The target is a dinitrogenase iron-molybdenum cofactor biosynthesis domain-containing protein from Pseudomonadota.

Target sequence: MKIAVASQNRKEITGHTGMCRKFWIYSIENDAIARKDMLSLTKDQSFHETSPLEPSPLDDVQVLIAGGMGTGLARRLQQKNIQALITKEMGPDQAVEDFLSGKLKTEALEPHEHGNEHHHRD

Starting nanobody, numbered sequentially along the chain: EVKLVESGGGLVQPGGSLRLSCAASGFIFSLWVAGWYRQTPGKQRDLVADIRPGKVTNYGDSVKGRFTISRDNTKNTVYLQMNSLKPEDTAVYYCAAREVGSEEYYYWGQGTQVTVSS

Backbone model:
């Protein structure tokens, strides 16, 4: 089982998943964390820059944890059988440990679609 | 679509054993909190046992040491092994599941009757 955590700065969980290119990948073996690896996407591989049908380096994970996500992206992940979890937890390791123990508190999805969030009027 | 299907209930003498099974479709048990609740007429459903993604288990006080919850991820199935059954264990047993972090999204099976009597 693999769990991805969005972490653009590599230290904290990222709140804007569509633009995120850095993900901690936790490999779970014997019901515990066995490995932690950094996945770095290219700009063209971000969720913002790709269609739902394109292959992704993240297609191999079962769970994706982030600080924020729009309903469109969450639906896209669900169609790939990836469980999307939104949390206020800031630590990637702590979030994965809390998920495994069933203690991770989750938040509602963001209310607006990705890519329309900040439209310039110029 | 999520479906939970219980099996294994029935009539048993005091001191006997039963094994309940719950097969899931439409989601993956290993990513969820899954478990068993029981209800007698006129009462609320009480937690019997649950199991978390890291196989952390939790038991109601009245069943500790007698009941064991387990999961087979290859069959997407949760089990309840019930040993040393007592008349007080008589109830309808429900399989239930929720996502980690959600308290309000339990999915429920239709229930299976367990009756412990002489």
């Amino acid at each position: 089982m693999k769990i991805a955590v969005a972490s653009q700065n590599r230290k904290e969980i990222t709140g804007h998943t569509g633009m995120c290119r850095k993900f901690w990948i936790y490999s779970i073996e014997n019901d515990a964390i066995a490995r932690k690896d950094m996945l770095s996407l290219t700009k063209d591989q971000s969720f913002h820059e790709t269609s739902p049908l394109e292959p992704s380096p993240l297609d191999d994970v079962q769970v994706l944890i982030a600080g924020g996500m729009g309903t469109g992206l969450a639906r896209r992940l669900q169609q790939k059988n990836i469980q999307a979890l939104i949390t206020k937890e800031m630590g990637p390791d702590q979030a994965v440990e809390d998920f495994l123990s069933g203690k991770l508190k989750t938040e509602a999805l963001e209310p607006h679609e990705h890519g329309n969030e900040h439209h310039h009027r110029d | 679509e999520v479906k939970l299907v219980e099996s294994g209930g029935g009539l048993v003498q005091p001191g006997g054993s039963l094994r309940l099974s719950c097969a899931a479709s439409g989601f993956i048990f290993s990513l969820w909190v899954a478990g068993w609740y029981r209800q007698t007429p006129g009462k609320q459903r009480d937690l019997v046992a649950d199991i978390r993604p890291g196989k952390v288990t939790n038991y109601g006080d009245s069943v500790k040491g007698r009941f064991t919850i387990s999961r087979d991820n290859t069959k997407n199935t949760v089990y309840l092994q019930m040993n040393s059954l007592k008349p007080e264990d008589t109830a309808v047993y429900y399989c239930a599941a929720r996502e980690v972090g959600s308290e309000e999204y339990y999915y429920w099976g239709q229930g299976t009757q367990v009756t412990v009597s002489s």

All structures and binding outcomes described here are computed predictions, not measurements.

The first step, Pro53→Ala in the binder's CDR2, is predicted to be severely damaging. Proline rests against Phe99 and Leu100 on a target helix, whereas the alanine variant has no reliable placement on the target. Alanine offers less nonpolar surface and frees a backbone that the proline ring restrains, and either loss could matter. The starting sequence remains the working design.

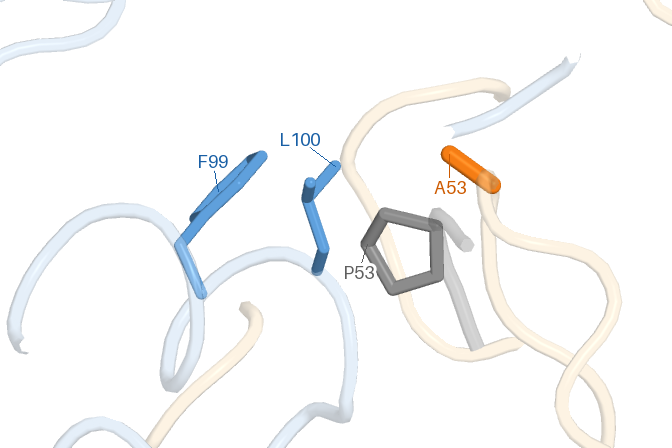
Pro53→Ala is laid onto the earlier pose beside target Phe99 and Leu100, with the old side chain gray, the new one orange and target residues blue. Dashes in these pictures mark polar contacts in a single prediction; the text follows the consensus of the predictions, so the two can differ.

In CDR3, Gly101→Lys is predicted to be strongly damaging. The glycine forms a backbone-to-backbone hydrogen bond with target Leu104, and with lysine no convincing complex emerges. Such a close approach of two main chains may leave little room for a side chain.

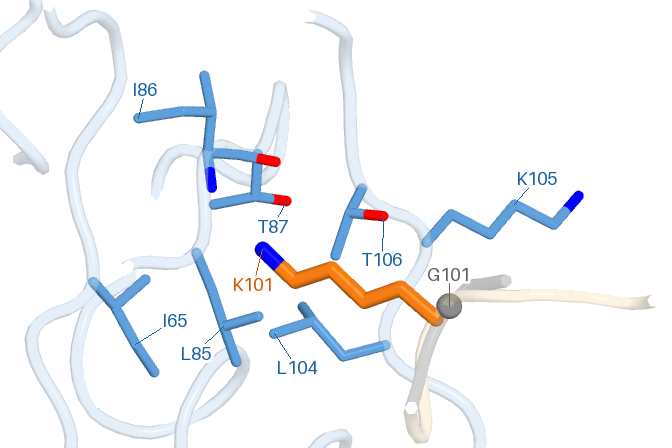
Gly101→Lys is laid onto the earlier pose near target Leu85, Leu104 and Thr106.

For Pro53→Val, the predicted effect is very damaging. Valine could in principle supply hydrophobic contact with target Phe99 and Leu100, yet the variant cannot be positioned with confidence. Nonpolar character alone appears unable to replace the ring.

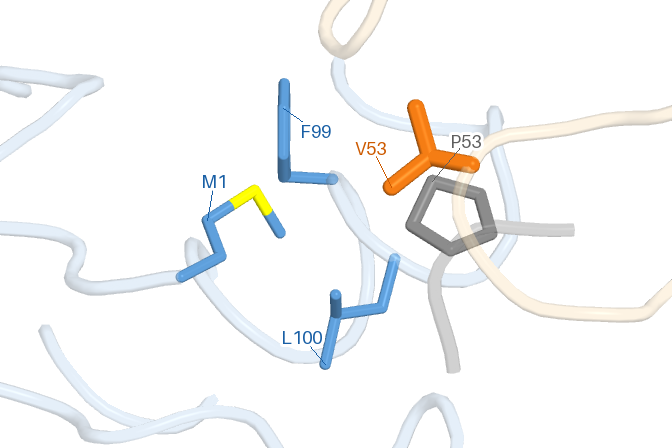
Pro53→Val is shown with target Met1, Phe99 and Leu100.

The CDR1 edit Leu31→Ile is predicted to be highly advantageous. Leucine lies against target Met1, Gln62 and Val63; isoleucine keeps these partners and also reaches Gln83 and Phe99. Elsewhere, binder Ile28 gains packing against target Asn81 and binder Glu99 against target Gln83, while binder Val100 loses touch with target Leu104. Since the two side chains are isomers, the benefit probably comes from shape, with a branch nearer the backbone fitting this patch better. The variant becomes the working design.

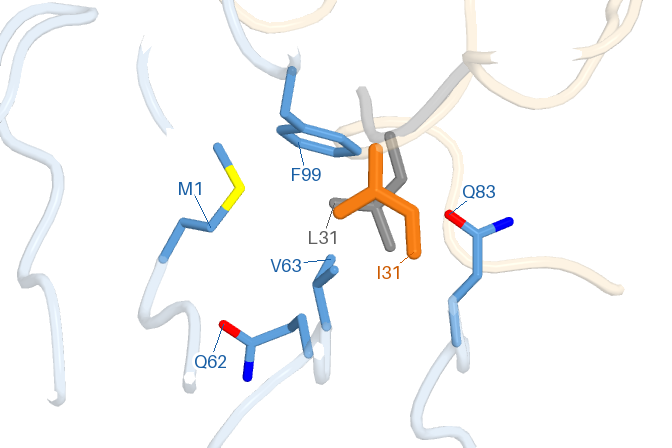
Leu31→Ile is shown among target Met1, Gln62, Val63, Gln83 and Phe99.

Made together, Ser30→Ile/Ile31→Thr are predicted to be advantageous. Serine only grazes target Met1, whereas the larger, nonpolar isoleucine packs against it. Threonine retains contact with target Gln62, Val63 and Phe99, gives up Met1, and forms a hydrogen bond with Gln83. It has the same early branch as isoleucine, with a hydroxyl suited to a polar neighbor. This step cannot divide the credit between the edits, and both enter the working design.

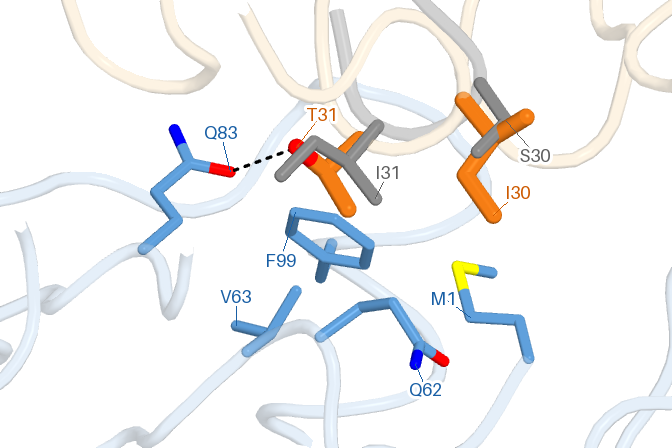
Ser30→Ile/Ile31→Thr is shown with target Met1, Gln62, Val63, Gln83 and Phe99.

Thr31→Ile, with Ile30 left in place, is predicted to be severely damaging. The hydroxyl that can bond to target Gln83 is removed, and no dependable binding mode remains. Isoleucine served well here beside Ser30, so its value appears to depend on its neighbor: two adjacent isoleucines may crowd the region around target Met1. Threonine stays.

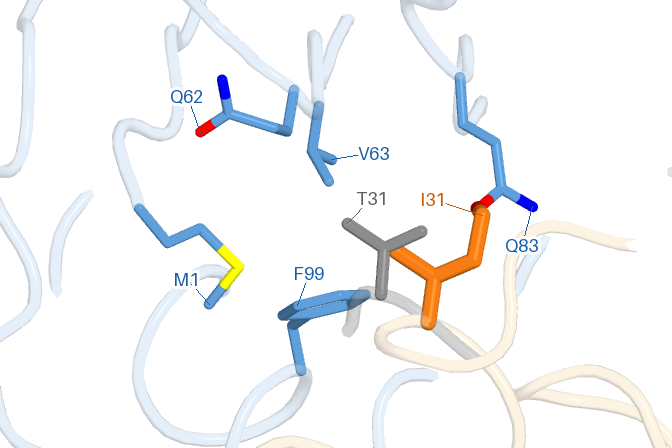
Thr31→Ile is shown against target Met1, Gln62, Val63, Gln83 and Phe99.

The next step, Lys55→Tyr/Glu99→Asn, spans CDR2 and CDR3 and is predicted to be strongly damaging. In the working design, the lysine forms a salt bridge with target Asp31 and the glutamate a hydrogen bond with target Gln83. The variant's placement is uncertain. Tyrosine lacks the positive charge, and asparagine is shorter than glutamate and neutral, so either edit or both could be responsible.

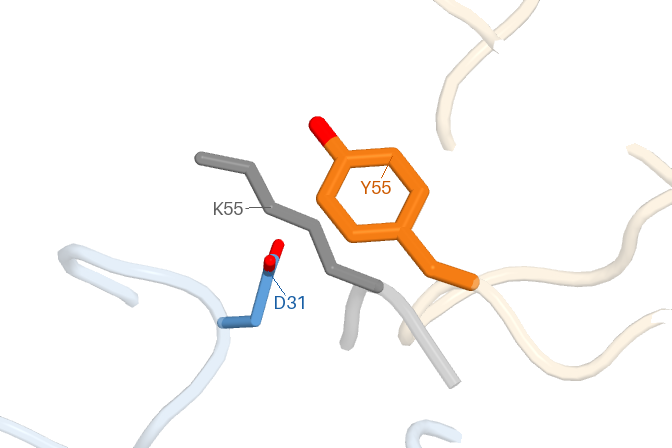
The Lys55→Tyr edit is shown beside target Asp31.

On its own, Glu99→Asp is predicted to be very damaging. Where glutamate bonds to Gln83 on a target strand, aspartate yields no trustworthy complex. The charge is unchanged and the side chain is one methylene shorter, which suggests that reach matters here.

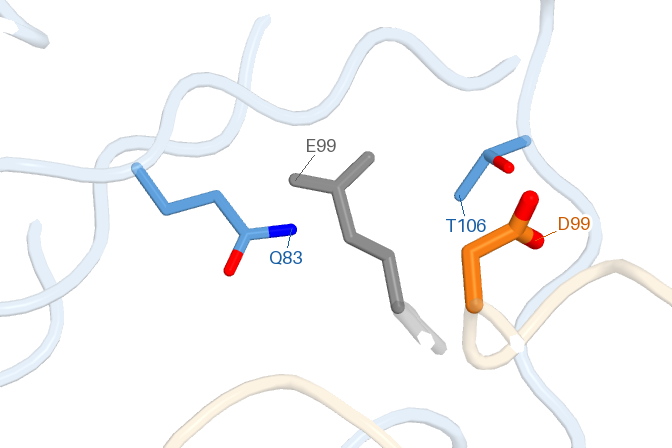
Glu99→Asp is shown with target Gln83 and Thr106.

Gly54→Val, in CDR2, is predicted to be severely damaging. The glycine backbone hydrogen-bonds to the backbone of target Leu100, and the valine variant finds no clear seat. Glycine readily adopts turn conformations that are costly for a branched residue, and this bond may depend on one.

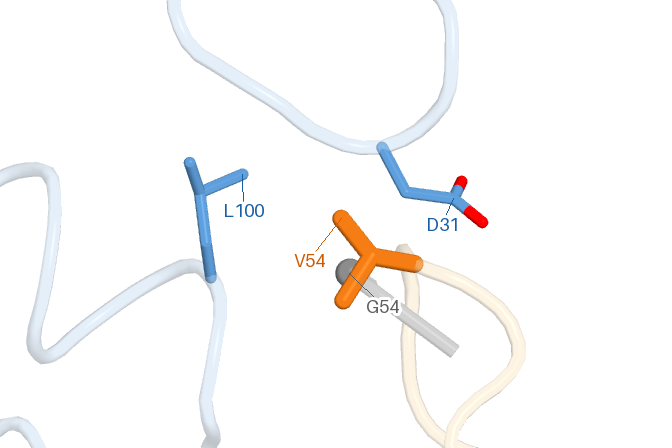
Gly54→Val is shown near target Asp31 and Leu100.

At the same position, Gly54→Pro is predicted to be highly damaging. No reliable arrangement replaces the one bonded to target Leu100. Proline restricts the backbone and has no amide hydrogen to donate, either of which could upset the main-chain pairing.

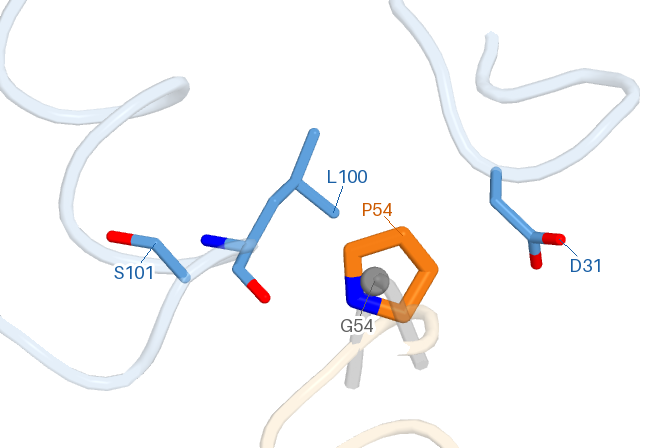
Gly54→Pro is laid onto the earlier pose beside target Asp31, Leu100 and Ser101.

With Pro53→Leu, the predicted effect is strongly damaging. Proline contacts target Phe99 in the current working design, while the leucine variant cannot be placed convincingly. Small, branched and larger nonpolar replacements have all fared badly, pointing to the ring's shape or its hold on the loop as the likely requirement.

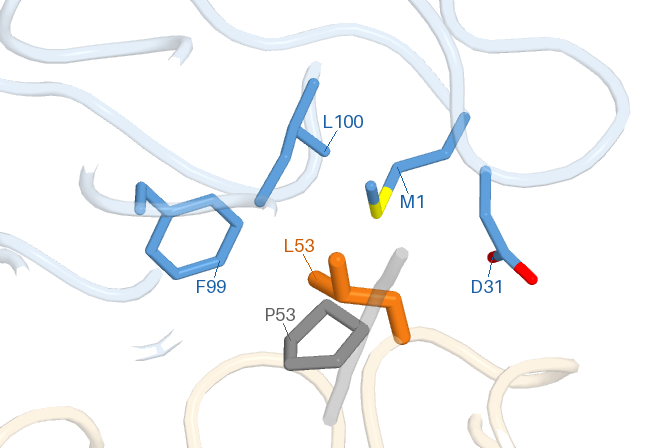
Pro53→Leu is shown with target Met1, Asp31, Phe99 and Leu100.

The neighboring edit Arg52→Thr is predicted to be advantageous. Arginine lies along target Ser101 and Gly102 and hydrogen-bonds to the Ser101 backbone. Threonine preserves that packing but bonds to the backbone of target Leu100, already the partner of binder Gly54. A short hydroxyl side chain may secure this helix end at a smaller cost in flexibility than a long arginine. Although binder Thr31 loses its contact with target Phe99, Thr52 joins the working design.

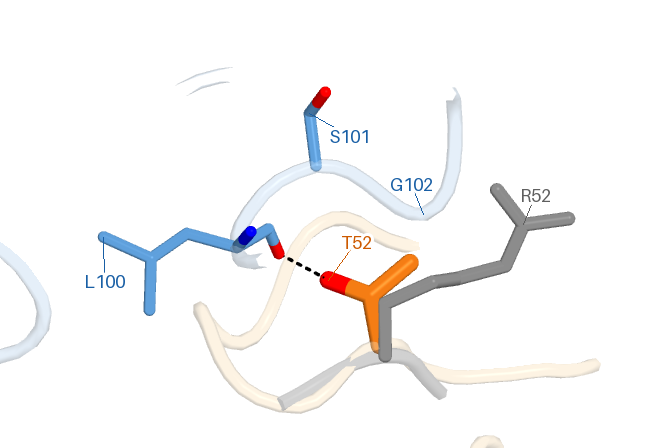
Arg52→Thr is shown alongside target Leu100, Ser101 and Gly102.

In this new background, Thr31→Ile is predicted to be damaging. Threonine touches target Gln62 and Val63 and hydrogen-bonds to Gln83. Isoleucine keeps Val63, loses Gln62 and merely packs against Gln83, as binder Glu99 now also does. The added packing apparently does not repay what is lost, and threonine remains preferred beside Ile30.

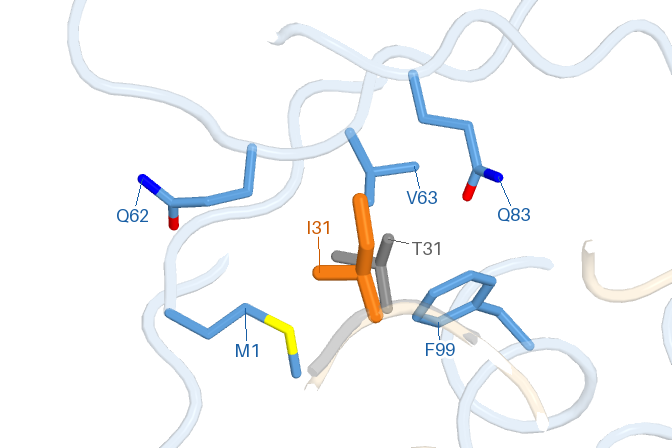
Thr31→Ile is shown among target Met1, Gln62, Val63, Gln83 and Phe99.

Thr52→Tyr is predicted to be very damaging. Tyrosine still lies against target Ser101 and Gly102, but the hydrogen bond to the Leu100 backbone disappears. Binder Val100 also loses the contact with target Leu104 that it has regained in the working design. Both side chains carry a hydroxyl, but the aromatic ring probably holds it too far out to serve the same purpose.

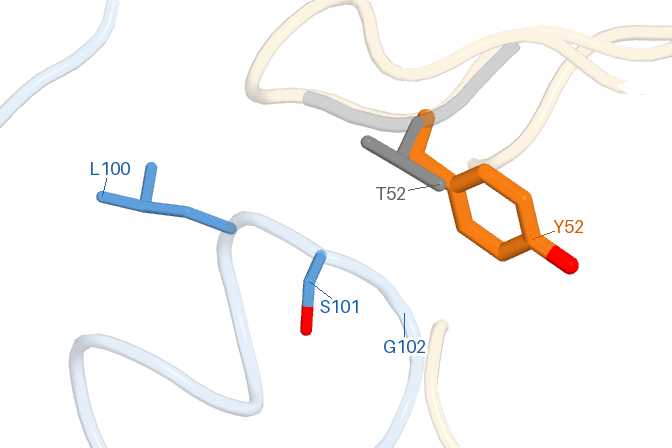
Thr52→Tyr is shown with target Leu100, Ser101 and Gly102.

For the CDR3 edit Gly101→Thr, the prediction is a severely damaging effect. By this stage the glycine only brushes target Leu104 and Thr106. Threonine packs against target Leu85 and Leu104, the binder shifts on the target, and binder Thr31 recovers contact with target Phe99. These added contacts do not explain the outcome, though making room for a side chain may displace the binder from a better position.

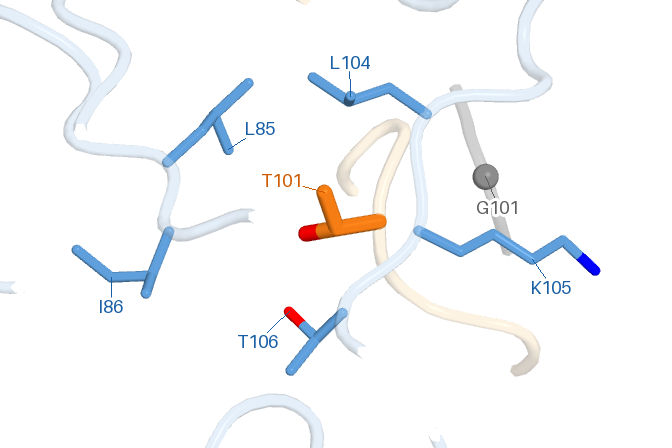
Gly101→Thr is shown near target Leu85, Leu104 and Thr106.

The pair Pro53→Val/Lys55→Gly is predicted to be highly damaging. It removes both the ring that meets target Phe99 and the salt bridge to target Asp31, leaving the complex poorly defined. Valine at position 53 was already very damaging alone in the starting design, so this step says little about the lysine's own worth.

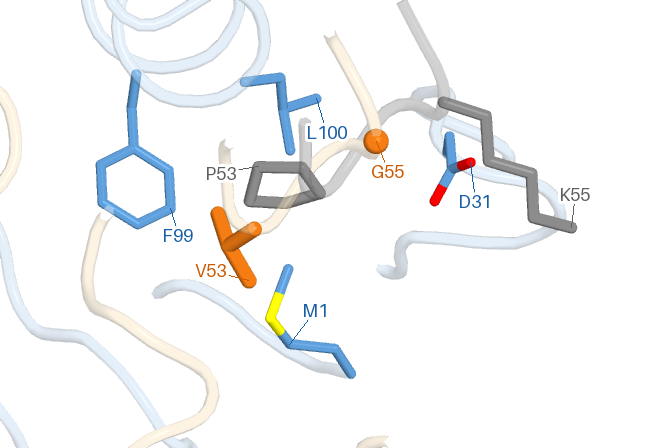
Pro53→Val/Lys55→Gly is shown with target Met1, Asp31, Phe99 and Leu100.

Gly101→Val is predicted to be strongly damaging. Glycine's light contact with target Leu104 and Thr106 gives way to an uncertain placement of the whole binder. Charged, polar and nonpolar replacements all do poorly here, suggesting a need for small size or backbone freedom.

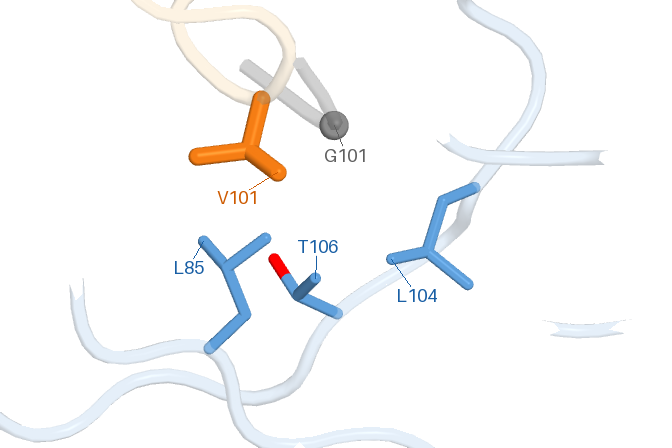
Gly101→Val is shown beside target Leu85, Leu104 and Thr106.

In CDR2, Gly54→Ile is predicted to be severely damaging. Glycine pairs with the backbone of target Leu100, while isoleucine gives no credible complex. As with valine and proline, a bulkier and more restricted residue probably cannot follow the turn.

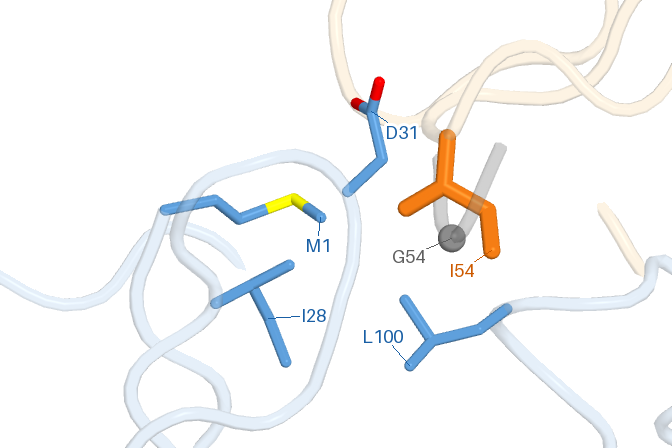
Gly54→Ile is shown with target Met1, Ile28, Asp31 and Leu100.

The best design of the series carries Ser30→Ile/Leu31→Thr/Arg52→Thr, a combination predicted to be highly advantageous over the start, with a confidently modelled interface.

Its sequence is: EVKLVESGGGLVQPGGSLRLSCAASGFIFITWVAGWYRQTPGKQRDLVADITPGKVTNYGDSVKGRFTISRDNTKNTVYLQMNSLKPEDTAVYYCAAREVGSEEYYYWGQGTQVTVSS

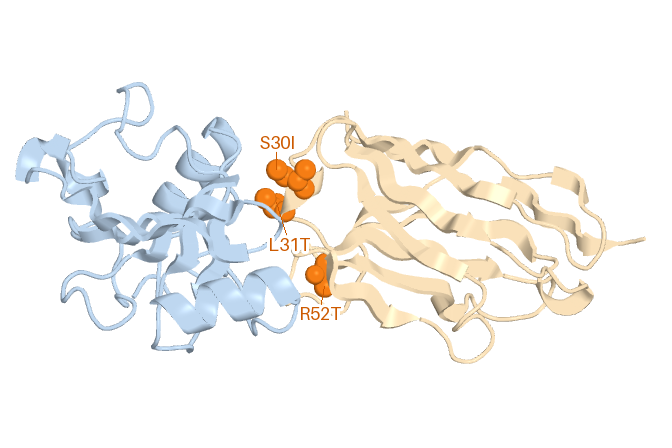
The whole final complex is shown with the target pale blue, the binder pale orange and the side chains that differ from the start as orange spheres.

Against this target, the predictions favor a binder that engages both the patch around target Met1, Gln62, Val63 and Gln83 and the helix end running from Phe99 into Gly102. In CDR1, they favor nonpolar packing from Ile28 against target Gln62 and Asn81, and Ile30 against target Met1 paired with a small, branched Thr31 that hydrogen-bonds to target Gln83. Isoleucine at both 30 and 31 is best avoided.

In CDR2, the preferred arrangement is a short hydrogen-bonding Thr52 and a Gly54 that both engage the backbone of target Leu100, with Pro53 between them on target Phe99. Binder Lys55 offers a positive charge to target Asp31 and binder Val56 rests on target Ser101, although neither is tested alone. In CDR3, the predictions favor the full reach of Glu99 toward target Gln83 and glycine at 101, with the unvaried, nonpolar Val100 lying against target Phe99, Gly102 and Leu104. They disfavor tyrosine at binder position 52, a shorter side chain at 99, and every replacement tried for Pro53, Gly54 and Gly101, where loop shape seems to count for more than added contact.